Mutating a minibinder against a RelE/ParE family toxin

Our target is a type II toxin-antitoxin system RelE/ParE family toxin from Bacteroidota.

Here is its sequence: MATRKVVWSPRASKELKAILEFYILRNGNKRYSKKVLNSVEKLMTTIASNNHIGRPTSNDRTRVVTHDVFLIFYEISEDEINILSFWDNRQNPDNSITKVDP

And here is the starting minibinder, our first reference: MSMLERAYRGILRRLRDPSYKPSLHDLFMDAKILYAAAKQEGEKRLKRDLRKLLKAYRKGISKEEFRKKLLEILEKYENQ

Here is the predicted structure of the unmutated complex.
Amino acid sequence: MATRKVVWSPRASKELKAILEFYILRNGNKRYSKKVLNSVEKLMTTIASNNHIGRPTSNDRTRVVTHDVFLIFYEISEDEINILSFWDNRQNPDNSITKVDP
Amino acid sequence: MSMLERAYRGILRRLRDPSYKPSLHDLFMDAKILYAAAKQEGEKRLKRDLRKLLKAYRKGISKEEFRKKLLEILEKYENQ
Repeated sequence: MATRKVVWSPRASKELKAILEFYILRNGNKRYSKKVLNSVEKLMTTIASNNHIGRPTSNDRTRVVTHDVFLIFYEISEDEINILSFWDNRQNPDNSITKVDP
Repeated sequence: MSMLERAYRGILRRLRDPSYKPSLHDLFMDAKILYAAAKQEGEKRLKRDLRKLLKAYRKGISKEEFRKKLLEILEKYENQ
């Protein structure tokens, strides 16, 4: 099993930072954002050692994984796992995908 | 290429492959990914169709019918 270095694109870094800051402002504290950051770090370790845990997209190198309410797009290269995008999948306070969206 | 387009093309290609044998859960995960990406990128009609399909999962839809409906949704938007 190959362990690749995890590299965050500027886009993905900005997206993660924005998500963490959003929840700090909304919640009035850092508690949830710290929990998210810790779980993301654990996920990165998992992806680095199990590169194909995500589902393939347009090709086998570019993959997507769900993590709680987040969606992570990453690309497998020779020596690196490149994190391409990090999205908050949650719509408003509605946390159910079975609800009707506005 | 947007992330929605990447996911869309990969899932559509797999659904069209006769040797692809997903579980119902695999199909559900693919639909969830597409729903999330459609929501993120503002594709309201695709998002709505996928939401209806995801609701059918909770009602006990068969794997075969879920696959058929997911393929129908994606083919509907392929030419747009």

Every structure and binding outcome that follows is a computational prediction, and none has been measured.

We begin with three binder mutations: arginine 13 to glutamine, arginine 14 to isoleucine and isoleucine 33 to glutamine. The arginines, in helix 1, hydrogen-bond to the target's backbone at Ser58 and Pro56 respectively, while Ile33, in helix 2, rests against target Arg55, Val64 and Leu71. The prediction flags this set as probably looser than the reference. No reliable bound arrangement emerges, and we cannot single out a culprit.

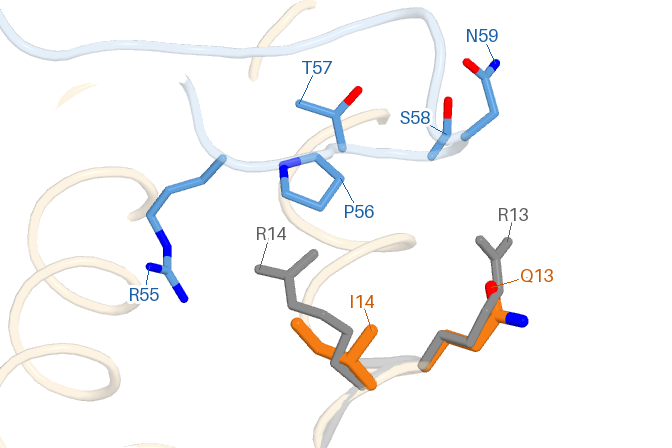
Arginine 13 to glutamine and arginine 14 to isoleucine near target Pro56 and Ser58, with old side chains gray, new ones orange and target residues blue. Throughout, dashed lines are the polar contacts of just the one model drawn; the text counts only contacts that most of the models share.

Step two takes isoleucine 33 to leucine and tyrosine 35 to isoleucine; that tyrosine only grazes target Gln91. Predicted affinity is reduced. The binder finds no convincing placement. Leucine is still hydrophobic, so shape may matter at position 33, though either mutation could be responsible.

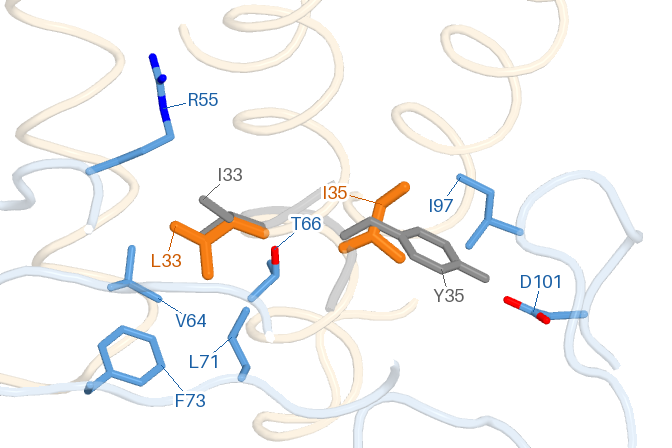
Isoleucine 33 to leucine and tyrosine 35 to isoleucine, with target Arg55, Val64 and Leu71.

Step three changes that same contact alone, isoleucine 33 to threonine. As far as modelled binding goes, this is detrimental. Again the placement is uncertain. Threonine branches like isoleucine but is smaller and polar, so it probably covers target Val64 and Leu71 poorly.

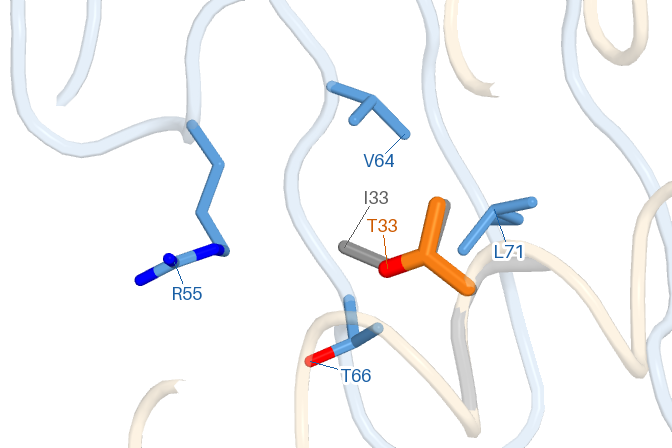
Isoleucine 33 to threonine, with target Arg55, Val64 and Leu71.

Now look at lysine 47 to arginine, at a helix 3 position with no lasting target contact. The predicted call is that it does little to binding. Arginine keeps the charge and finds no partner either, so we keep the reference.

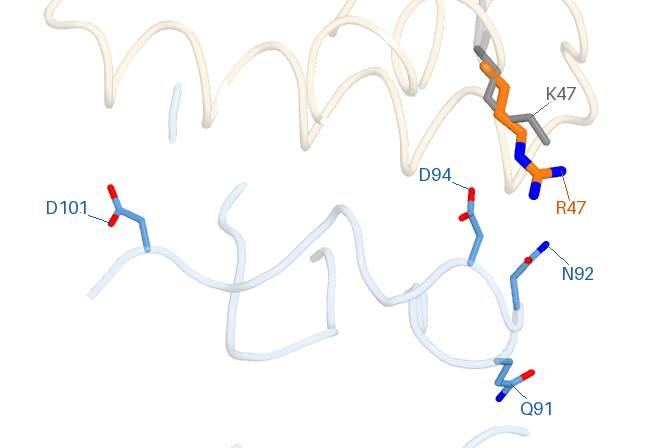
Lysine 47 to arginine, with target Gln91, Asn92 and Asp94.

Step five combines methionine 3 to isoleucine, tyrosine 35 to histidine and lysine 55 to leucine. The binder's Met3, in helix 1, lies against target Phe73, Leu84 and Trp87; its Tyr35 is peripheral, and its Lys55 has no regular partner. With these in place, the target is predicted to be engaged worse than by the reference. There is no dependable complex to tell us why.

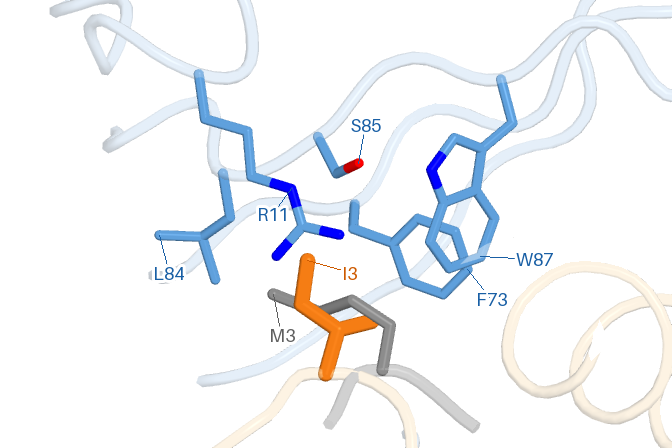
Methionine 3 to isoleucine, with target Phe73, Leu84 and Trp87.

Step six is alanine 37 to arginine, where helix 2 meets target Trp87. Computed binding is weaker. The binder has no clear seat, plausibly because a long, charged side chain cannot fit where a methyl group sat.

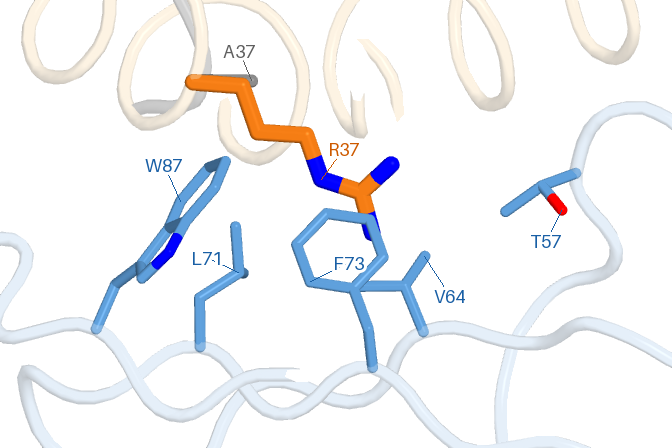
Alanine 37 to arginine, with target Leu71, Phe73 and Trp87.

Step seven brings methionine 3 to phenylalanine, aspartate 30 to glutamine and arginine 51 to tyrosine. Met3 occupies that hydrophobic patch, Asp30 forms a salt bridge with target Arg55, and Arg51 brushes target Ile97. We flag this trio as probably looser in the prediction. No trustworthy complex results; removing the salt bridge's negative charge is one possible cause.

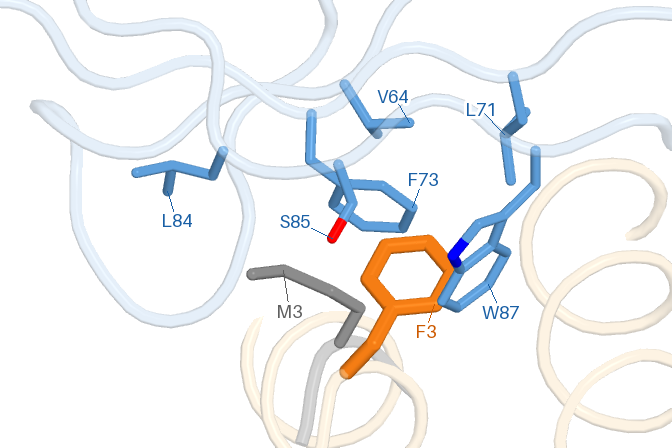
Methionine 3 to phenylalanine, with target Phe73, Leu84 and Trp87.

Step eight pairs arginine 6 to isoleucine with alanine 36 to phenylalanine. Arg6, in helix 1, hydrogen-bonds to target Thr62 and, backbone to backbone, Ser58; Ala36, in helix 2, touches target Asn89. Predicted affinity improves, and this becomes the reference. Ile6 keeps the backbone bond and settles against target Thr57, Thr62 and Phe73. Phe36 spreads across target Thr66, Val69, Phe70, Leu71, Asn89 and Thr98. Although binder Met29 and Ala37 lose some contact, the pair probably buries more nonpolar surface.

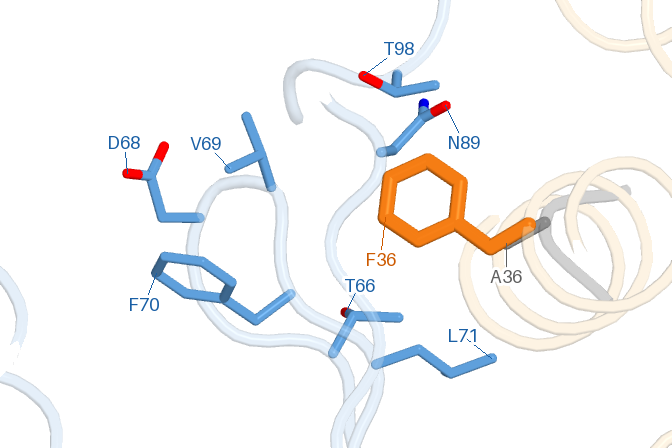
Alanine 36 to phenylalanine, with target Thr66, Val69, Phe70 and Leu71.

Step nine makes methionine 1 to proline, methionine 29 to glutamate and glutamine 40 to arginine. Met1 has no stable contact; in helix 2, Met29 skims target Thr66 and Val100, and Gln40 leans on target Trp87. For modelled binding the set is beneficial, and we carry it forward. Pro1 stays free, Glu29 hydrogen-bonds to target Thr66, and Arg40 adds a salt bridge to target Glu15. These polar pairings may outweigh repulsion from the target's nearby Arg11.

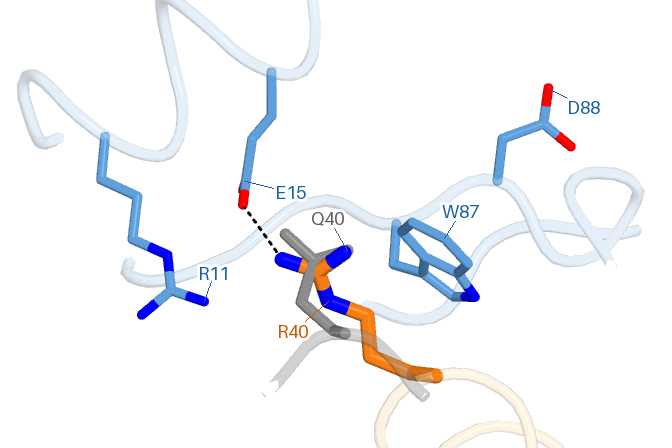
Glutamine 40 to arginine, with target Arg11, Glu15 and Trp87.

Next we look at methionine 3 to tyrosine, where the methionine now touches target Phe73 and Leu84. The predicted call is enhanced binding, so the reference gains Tyr3. It keeps both contacts and reaches target Ser85, suggesting that it fills the patch more fully. An aromatic ring here may therefore not have been the trouble in step seven.

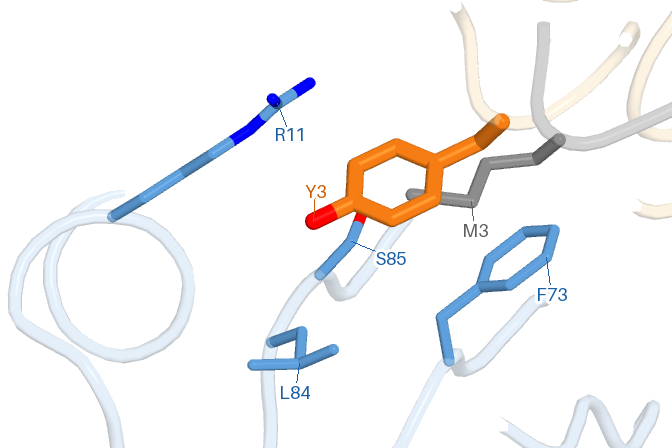
Methionine 3 to tyrosine, with target Phe73, Leu84 and Ser85.

Step eleven combines aspartate 26 to glycine, phenylalanine 28 to tyrosine and arginine 58 to leucine. Asp26 forms a salt bridge with target Arg55, Phe28 lies along target Thr98 through Val100, and binder Arg58 meets target Ser96 and Ile97. With these in place, modelled engagement is far worse than the reference's. Gly26 offers target Arg55 only a backbone hydrogen bond, and the other two positions lose their partners. Any of these losses could matter, and glycine may also loosen helix 2.

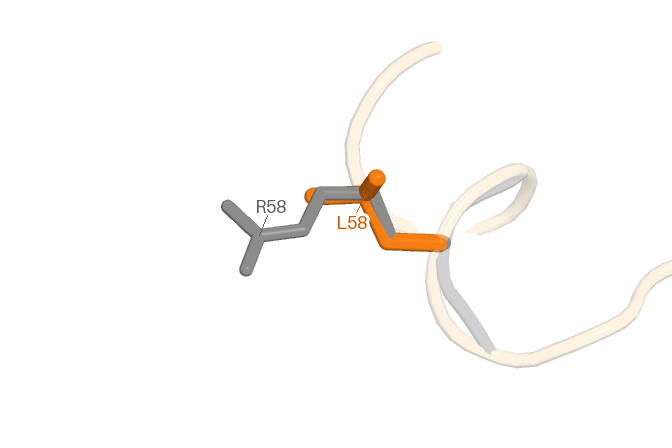
Arginine 58 to leucine, with no target residue close enough to draw.

Step twelve is arginine 40 to phenylalanine. The arginine pairs with target Glu15, hydrogen-bonds to Ser85 and rests on Trp87. Predicted binding is much weaker. Phe40 touches target Trp87 and Asp88, but the polar links vanish, the binder shifts, and its Ile6 and Ala7 leave target Phe73. Those links apparently help position the whole binder.

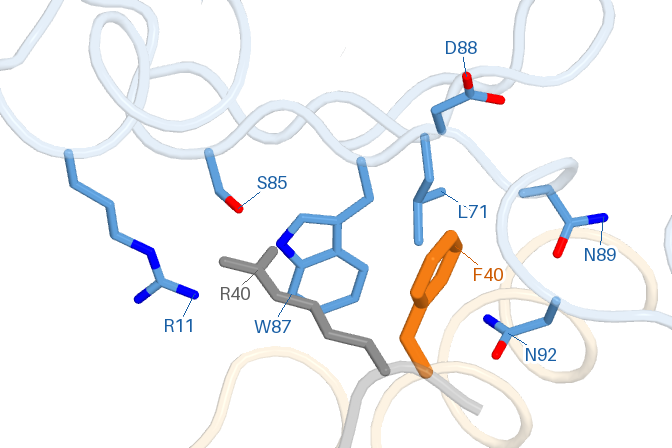
Arginine 40 to phenylalanine, with target Ser85, Trp87 and Asp88.

Step thirteen takes aspartate 49 to glutamate and leucine 50 to methionine, both in helix 3 and without steady target partners. The prediction flags them as probably tighter, and they join the reference. Neither new residue engages the target, so the contacts do not explain the gain.

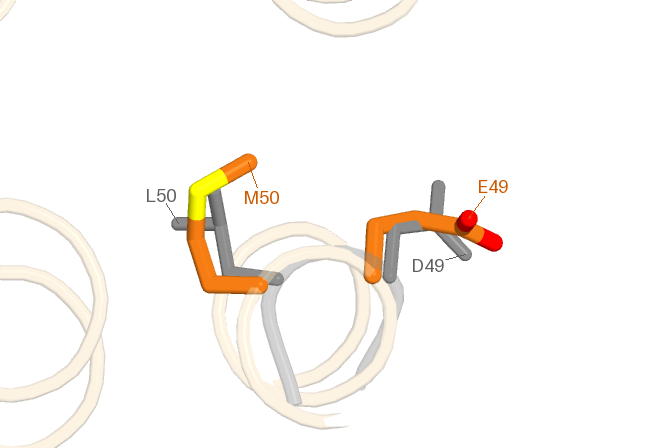
Aspartate 49 to glutamate and leucine 50 to methionine, with no target residue in drawing range.

Step fourteen tries lysine 21 to glutamate in a loop, lysine 44 to proline in helix 3 and tyrosine 77 to arginine in helix 4, none holding the target. Expected affinity is essentially unchanged. The replacements also stay off the interface, and the reference stands.

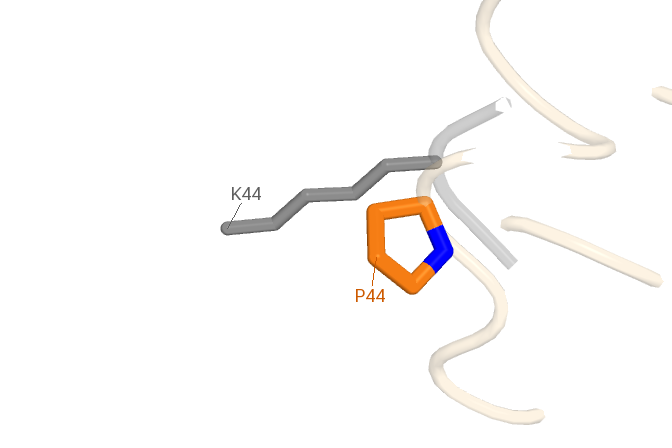
Lysine 44 to proline, with no target residue near enough to show.

Step fifteen couples histidine 25 to lysine with tyrosine 77 to arginine; neither old residue has a persistent target contact. For computed binding, this is neutral. Lys25, in helix 2, reaches target Val100, seemingly to little effect, and we keep neither mutation.

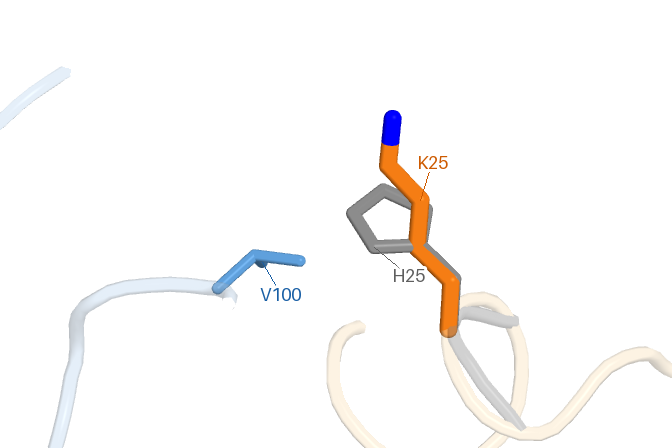
Histidine 25 to lysine, with target Val100.

Now consider isoleucine 6 to glutamate with alanine 7 to valine. Both old residues touch target Phe73, and Ile6 also covers target Thr57 and Thr62. The predicted call is sharply reduced binding. Glu6 keeps the backbone bonds to target Ser58 but loses the side-chain packing, while Val7 still meets target Phe73. That points toward position 6, without isolating it.

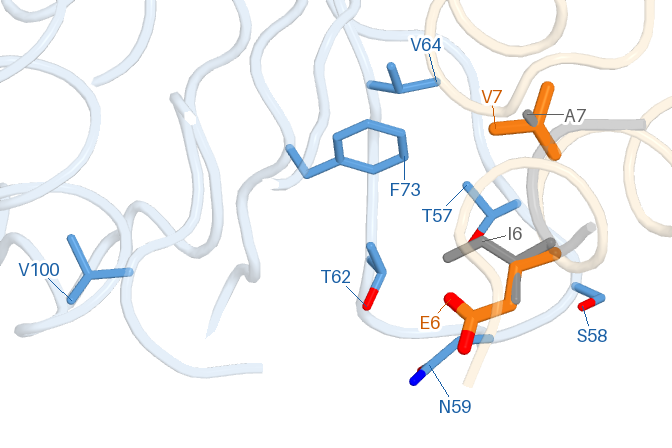
Isoleucine 6 to glutamate and alanine 7 to valine, with target Thr57, Ser58, Thr62 and Phe73.

Step seventeen is arginine 13 to tyrosine, at a residue that now only brushes target Ser58. With tyrosine in place, the target is predicted to be engaged far worse. No credible bound arrangement remains, and so light a contact does not explain so large a loss.

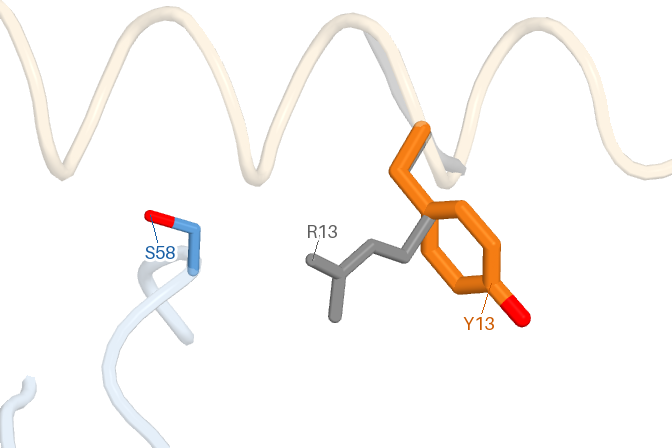
Arginine 13 to tyrosine, with target Ser58.

Step eighteen is arginine 58 to lysine, in helix 3, where the current reference has no sustained target contact. Modelled binding is about the same, and the reference stays. Lysine likewise finds no partner, which probably explains the indifference.

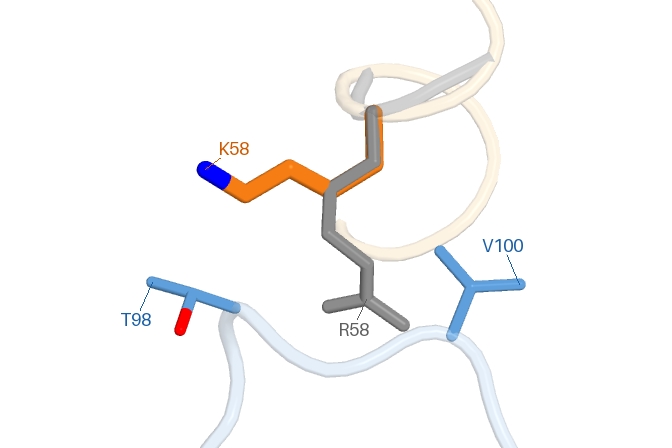
Arginine 58 to lysine, with target Thr98 and Val100.

Step nineteen combines alanine 56 to glutamate, lysine 76 to arginine and tyrosine 77 to arginine, all off the interface in helices 3 and 4. The prediction flags this as probably indistinguishable from the reference, which we retain. The new residues stay unengaged, although binder Lys55 now touches target Ile97.

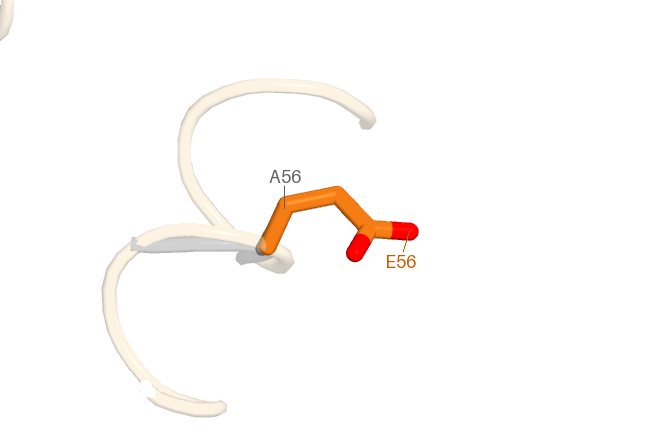
Alanine 56 to glutamate, with no target residue close enough to draw.

The best design, then, comes from step thirteen, with a confidently modelled interface and far better predicted binding than the start. It carries Pro1, Tyr3, Ile6, Glu29, Phe36, Arg40, Glu49 and Met50.

Here is its sequence: PSYLEIAYRGILRRLRDPSYKPSLHDLFEDAKILYFAAKREGEKRLKREMRKLLKAYRKGISKEEFRKKLLEILEKYENQ

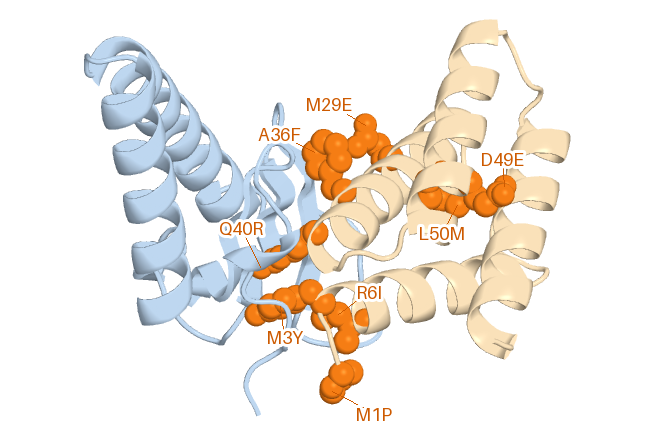
The final complex, with the target pale blue, the binder pale orange and side chains that differ from the start as orange spheres.

So what does this target want? The predictions favor covering its hydrophobic surface from two helices. On helix 1, that means tyrosine at position 3 against target Phe73, Leu84 and Ser85, and a nonpolar isoleucine at 6 beside the backbone bond to target Ser58. On helix 2, it means isoleucine at 33 against target Arg55 and Val64, and an aromatic ring at 36 over target Val69 through Leu71. Remember that the binder's Ile6 and Phe36 arrive together and share their credit.

Around that core, the predictions favor matched charges and hydrogen bonds: aspartates at binder positions 26 and 30, with Tyr20, around target Arg55, and arginine at 40 reaching target Glu15, Ser85 and Trp87. The binder's Arg14 and Lys39 add bonds to the target's backbone, and its Arg13 is worth keeping despite its light contact.

They disfavor a small polar residue at binder position 33, a bulky charged one at 37, and aromatic replacements for the arginines at 13 and 40. With less certainty, because other mutations come along, they also disfavor glutamate at 6 and the loss of either aspartate facing target Arg55.